The target is a PucR C-terminal helix-turn-helix domain-containing protein from Eubacteriales.

Target sequence: MSESSRTFCHPKIQFLLDYDKKHHSEFAYTLYMYLTHERNLAATSEAMDMHRTSLVYRFKKINTLIGEDFDDYRERMCLILSYEMNRPTA

Starting minibinder sequence: MSKEEAIKRLKELYGMIGEGFPPGLKEAVKKLIEKLEKAENYSKEEEKKTKTIIEIIEELIANQ

Predicted complex (target, then binder):
Amino acid sequence: MSESSRTFCHPKIQFLLDYDKKHHSEFAYTLYMYLTHERNLAATSEAMDMHRTSLVYRFKKINTLIGEDFDDYRERMCLILSYEMNRPTA
Amino acid sequence: MSKEEAIKRLKELYGMIGEGFPPGLKEAVKKLIEKLEKAENYSKEEEKKTKTIIEIIEELIANQ
Repeated sequence: MSESSRTFCHPKIQFLLDYDKKHHSEFAYTLYMYLTHERNLAATSEAMDMHRTSLVYRFKKINTLIGEDFDDYRERMCLILSYEMNRPTA
Repeated sequence: MSKEEAIKRLKELYGMIGEGFPPGLKEAVKKLIEKLEKAENYSKEEEKKTKTIIEIIEELIANQ
């Protein structure tokens, strides 16, 4: 049902979802929240109820894993869509 | 947006997805339609997720 929704998944999201499962982390969700909050760390930390310094640290790890260039609009839309279609189930 | 409205819209978008779109997107939309058609319930969570998916696909179409 929901587990085989990987028909469409951007490689960056796929990597983070797999990483999160192995490490019990929320990096895919964190990237999703960043991309849906104007790529603004302050807005993202507020939306996630996280201290800003914790979010900055988390993003240093995310950037190491998948890079830090999210300037391309179509890529950003594909990343967001990939997460929505492949969200971990509750 | 009701489940029936979402299914109708997704079917319209399905017909618009062709070359120039990410591989697998068209099949993923088809699977979503099938899931919604079989579902007995349509939670607030599923409604929000589906609306977001529809909006993003509409953006991709508009920005071809």

All structures and effects on binding here are computed predictions, not measurements.

## Step 1: V29I and E59A

True or false: with V29I and E59A, the binder is predicted to bind less well than the starting design.

Result: False; it is predicted to bind better, and the pair becomes the baseline for further mutations. In binder helix 2, position 29 loses a faint contact with target M85. In helix 3, A59 only grazes target Y73, which E59 hydrogen-bonded. Binder L25 also leaves target L81 and M85. These losses do not explain the gain, and neither mutation can be credited alone.

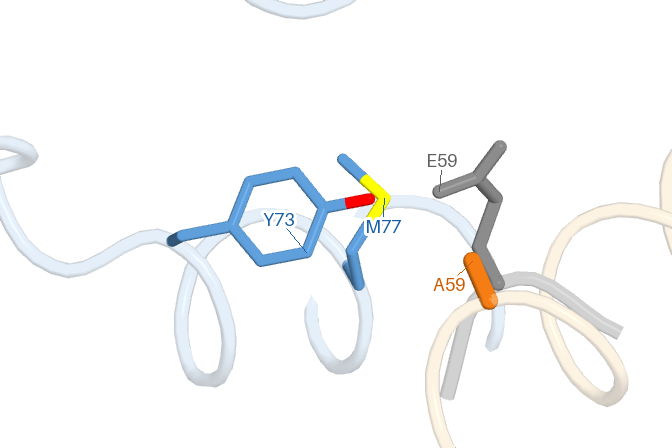
E59A beside target Y73 and M77, with the old side chain gray, the new one orange and target residues blue. Throughout, dashed lines are the polar contacts of just the one model drawn; the text follows the consensus of the predictions, so the two can differ.

## Step 2: G24A and A28P

Consider G24A with A28P. Does the pair raise, lower or preserve predicted binding?

Result: It lowers it sharply, and the baseline stays. Binder loop residue G24 brushes target T7 and F8, while binder A28 rests on T7 and M85. The variant cannot be placed reliably on the target. Proline may distort helix 2, or alanine may crowd the loop.

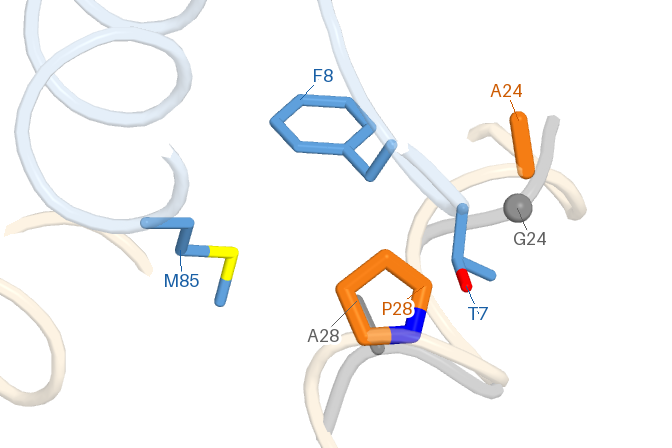
A28P and G24A laid onto the earlier pose, with target T7, F8 and M85.

## Step 3: E27F

Is E27F expected to make this a weaker binder?

Result: Yes, much weaker in the prediction, so E27 stays. The glutamate, in helix 2, lies against target T7. Phenylalanine lies against target R6 instead, and binder K31 loses its hydrogen bond to T7. The bulky ring may suit this polar loop poorly.

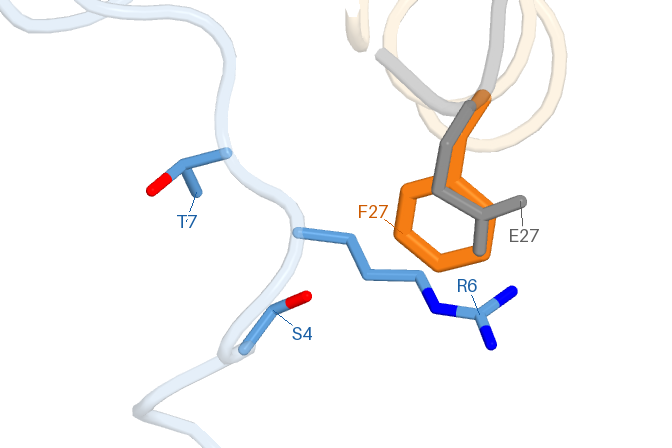
E27F with target S4, R6 and T7.

## Step 4: L60M

What does L60M do to predicted affinity?

Result: It lowers it, and L60 stays. This helix 3 leucine touches target R74 and M77, with a backbone hydrogen bond to R74. Methionine keeps only M77, while contacts elsewhere are both gained and lost. Leucine's shape may seat the helix better beside R74.

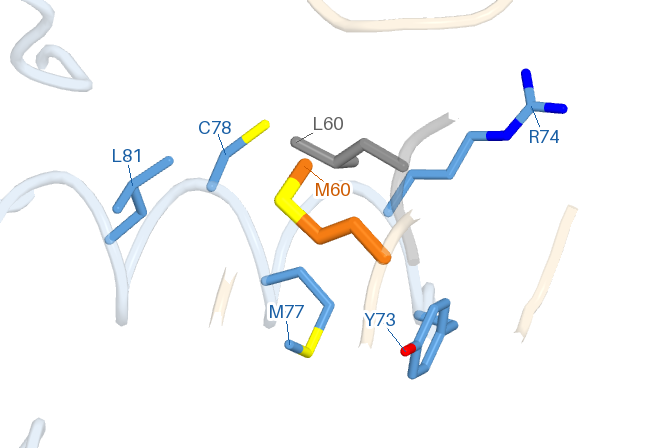
L60M with target Y73, R74, M77, C78 and L81.

## Step 5: L25V

True or false: with L25V, modelled binding falls below the baseline's.

Result: True, far below, so L25 stays. In helix 2, valine keeps leucine's contact with target F8 and adds L81. However, binder E27 and K31 lose their interactions with target T7, and binder I57 leaves L81. The shorter, beta-branched side chain may shift how the helix sits.

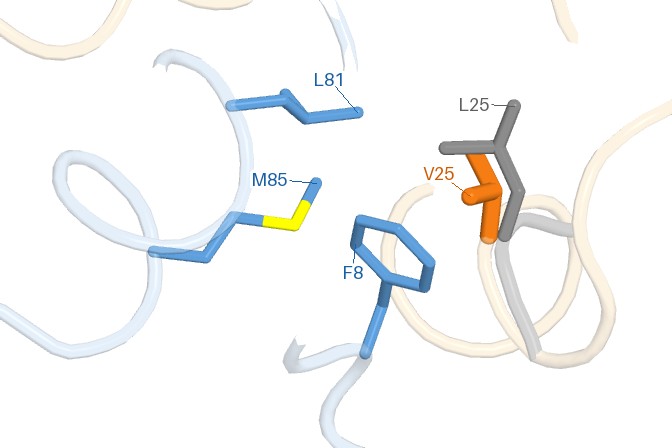
L25V with target F8, L81 and M85.

## Step 6: E27Q

Consider E27Q. Does it raise, lower or preserve computed binding?

Result: It roughly preserves it, and the baseline keeps E27. Glutamine lies against target T7 just as glutamate does. Together with E27F, this suggests that size and polarity matter more here than negative charge.

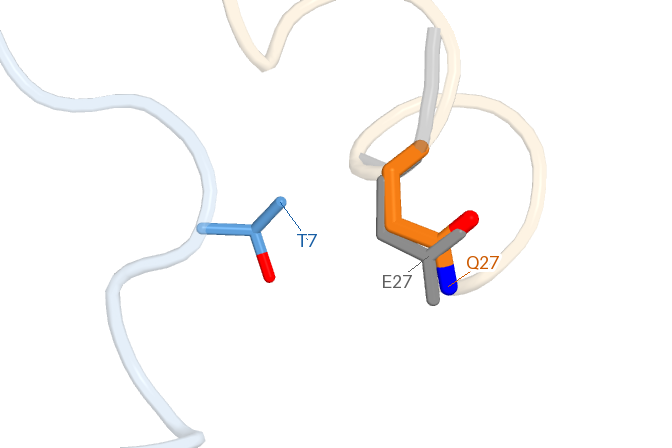
E27Q with target T7.

## Step 7: L25I and E27K

Would L25I with E27K give a weaker binder in the prediction?

Result: Yes, a far weaker one, and neither is kept. Binder position 25 trades target F8 for L81, and K27 finds no stable partner in place of target T7. Hydrogen bonds from binder K31 and N63 to target T7 and R74 disappear. Beta-branching may hurt, as with L25V, but the lysine could also contribute.

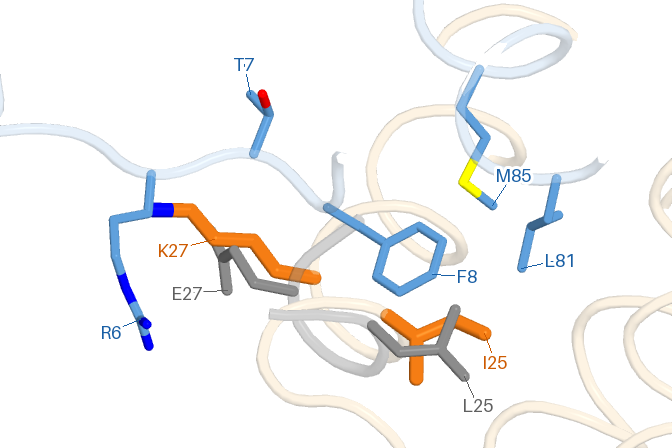
L25I and E27K with target R6, T7, F8, L81 and M85.

## Step 8: A28N

What does A28N do to the binder's expected affinity?

Result: It raises it, and A28N joins the baseline. Asparagine keeps alanine's contacts with target T7 and M85, adds packing against F8 and hydrogen-bonds to the F8 backbone. Loops often leave backbone groups free to pair with an amide, which plausibly explains the gain.

Elsewhere, binder G20 gains a backbone hydrogen bond to target R74, binder P22 reaches target C78, and binder L25 moves from target F8 to L81. Binder K31 loses its hydrogen bond to T7, and binder N63 its backbone bond to R74.

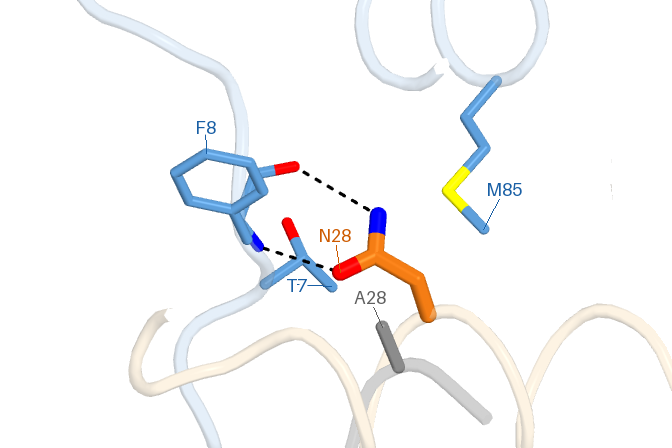
A28N with target T7, F8 and M85.

## Step 9: I56V

True or false: with I56V, the binder is predicted to hold the target less well.

Result: True, much less well, so I56 stays. From helix 3, isoleucine spans target M77, I80 and L81, whereas valine reaches only L81. Binder E27 also leaves target S5 and R6, and binder N63 loses a hydrogen bond to target R74. Reduced coverage of the target helix may contribute.

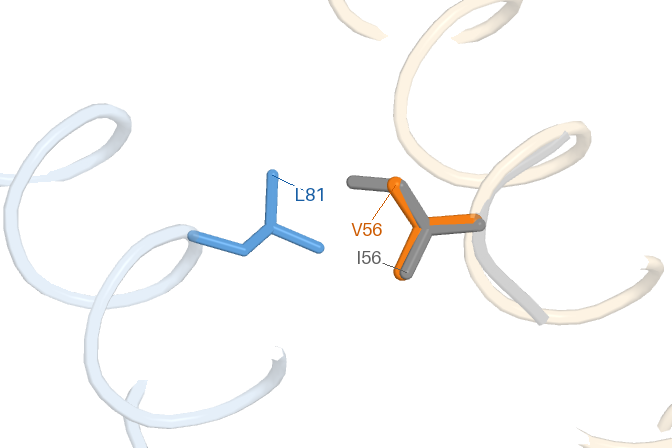
I56V with target L81, the old binder laid onto the new pose.

## Step 10: P22W and K31N

Consider P22W with K31N. Is predicted binding raised, lowered or preserved?

Result: Greatly lowered, and both are dropped. In the binder loop, tryptophan keeps proline's contacts with target F8 and C78 and adds L81. In helix 2, N31 only skims target T7, where K31 rested. Binder G20, L60 and N63 each lose an interaction with target R74. The large ring may displace its neighbours, though its effect cannot be separated from K31N's.

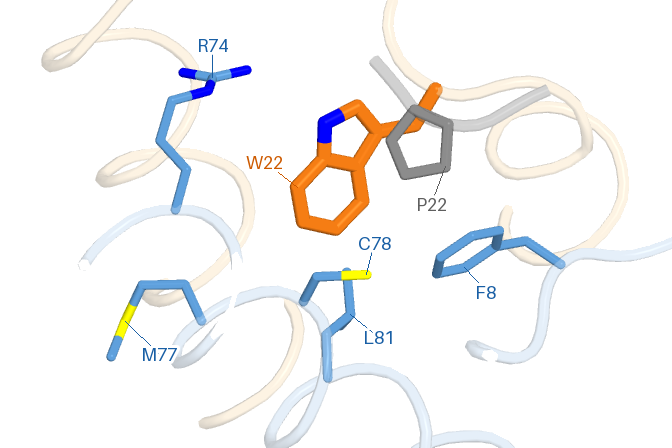
P22W with target F8, R74, M77, C78 and L81.

## Step 11: K49E

Does K49E weaken modelled binding?

Result: Yes, severely, so K49 stays. This helix 3 lysine makes only glancing contact with target E84 and R87, yet the variant has no dependable docked arrangement. Reversing the charge may turn attraction to E84 into repulsion.

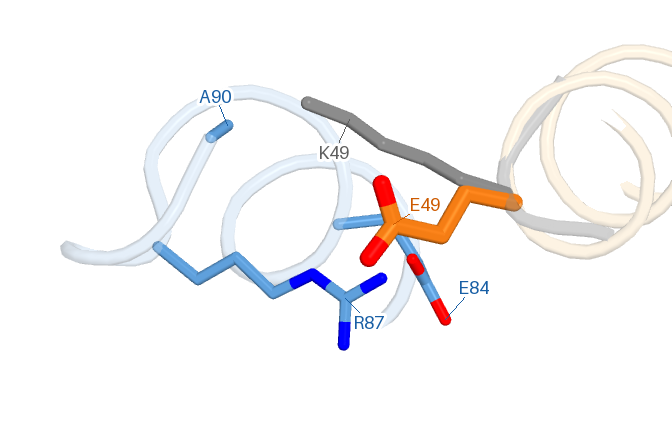
K49E laid onto the earlier pose, with target E84, R87 and A90.

## Step 12: I56D

What does I56D do to computed affinity?

Result: Nothing meaningful, and the baseline keeps I56. Aspartate retains target M77 and L81, loses I80 and sits near the like charge of E84. Binder L25, T52 and I53 lose some packing. Possibly in compensation, binder G24 gains a backbone-to-backbone hydrogen bond with target F8, and binder K49 settles against target R87. Lost hydrophobic bulk alone therefore cannot explain I56V.

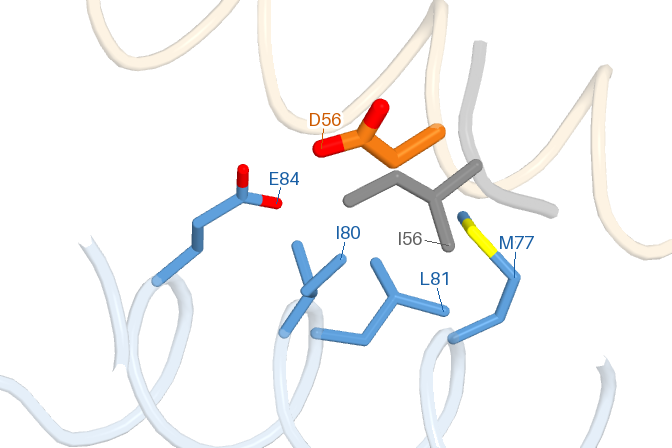
I56D with target M77, I80, L81 and E84.

## Step 13: G24E

True or false: with G24E, expected binding falls short of the baseline's.

Result: True, by a wide margin, so G24 stays. Glycine lightly touches target R6, T7 and F8, and with glutamate no convincing complex emerges. There may be little room for a side chain, or the binder loop may need glycine's flexibility. Either reading also fits step 2.

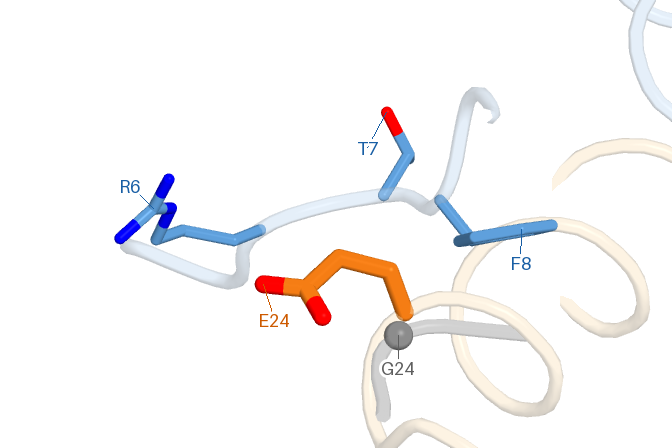
G24E laid onto the earlier pose, with target R6, T7 and F8.

## Step 14: P22H

Consider P22H. Does it raise, lower or preserve modelled binding?

Result: It lowers it steeply, and P22 stays. Proline bridges target F8 and C78, while histidine keeps only F8. Binder G20, L25 and E27 lose interactions with target R74, L81 and S5, respectively. As with tryptophan, a larger ring may upset a loop that compact, rigid proline holds in shape.

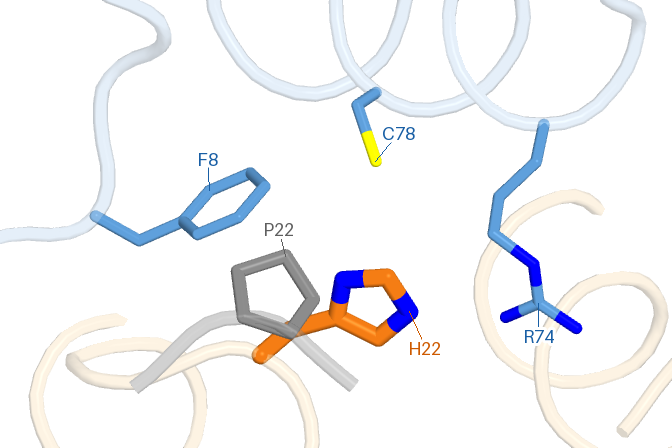
P22H with target F8, R74 and C78.

## Step 15: I57L and L60I

Are I57L and L60I together predicted to make a weaker binder?

Result: Yes, and neither is carried forward. In helix 3, L57 only grazes target L81, against which I57 nestled. Binder I60 keeps target M77 but loses both the packing and the backbone hydrogen bond with R74. Contacts also rearrange around binder F21, L25 and E27. Losing R74 echoes L60M, although either mutation could be responsible.

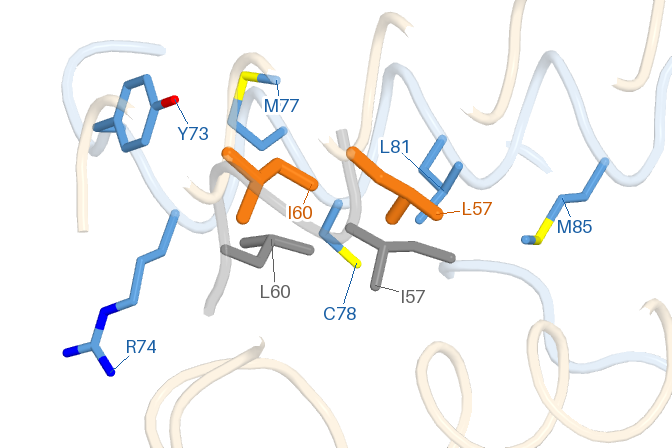
L60I and I57L with target Y73, R74, M77, C78, L81 and M85.

## Step 16: F21A

What does F21A do to predicted affinity?

Result: It lowers it greatly, so F21 stays. Both side chains scarcely meet target R74, but with alanine, binder P22 leaves target C78 and binder L25 leaves target L81 and M85. The phenylalanine probably supports the binder loop and positions those neighbours.

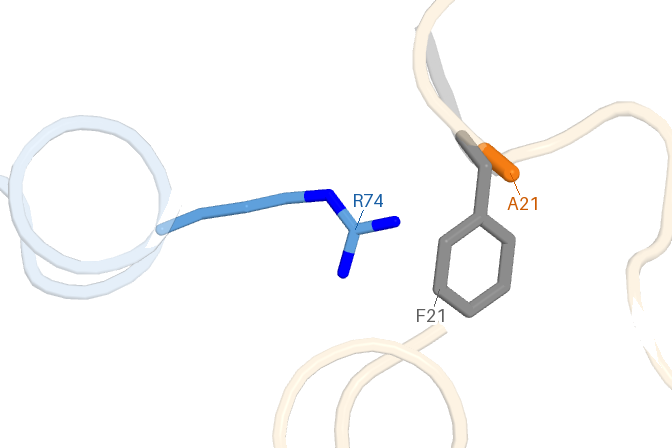
F21A with target R74.

## Step 17: G20E

True or false: with G20E, computed binding is weaker than the baseline's.

Result: True, and G20 stays. This loop glycine's backbone hydrogen bond to target R74 gives way to a faint contact. Binder N63 also loses R74, and binder P22 loses target C78. Glycine may allow a backbone shape that glutamate adopts less readily.

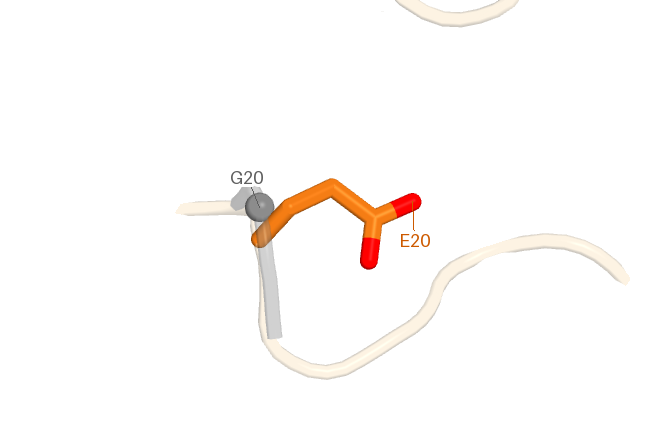
G20E, with no target residue close enough to be drawn.

## Which design comes out best?

The design from step 8, carrying V29I, A28N and E59A, is best overall. It is predicted to bind far better than the start, with a confidently modelled interface.

Final sequence: MSKEEAIKRLKELYGMIGEGFPPGLKENIKKLIEKLEKAENYSKEEEKKTKTIIEIIEALIANQ

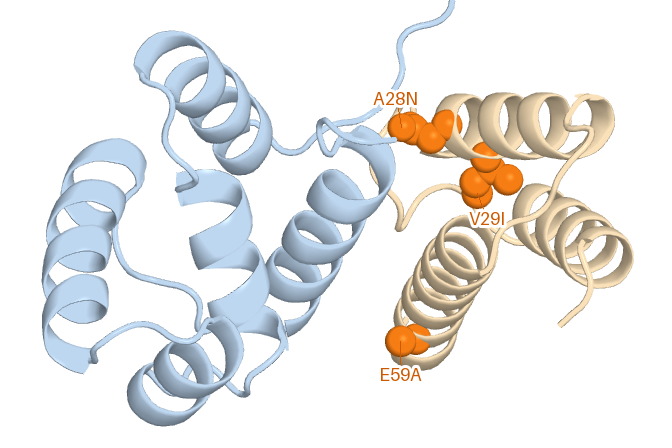
The whole final complex, with the target pale blue, the binder pale orange and side chains that differ from the start as orange spheres.

## What does this target want from a binder?

The predictions favor closely fitted nonpolar side chains along target M77, I80, L81 and M85, supplied by binder L25, I53, I56, I57 and L60. Even conservative swaps such as L25V, I56V and L60M fare poorly, although aspartate is tolerated at 56.

Against the target loop from S5 to F8, they favor polar binder residues: asparagine at 28 to bond with the backbone, and glutamate or glutamine at 27. Target R74 is best kept engaged by binder G20, L60 and N63.

In the binder loop, they favor glycine at 20 and 24, phenylalanine at 21 and proline at 22 against target F8 and C78. They disfavor aromatic rings at binder positions 22 and 27, beta-branching at 25, and glutamate at 20, 24 or 49.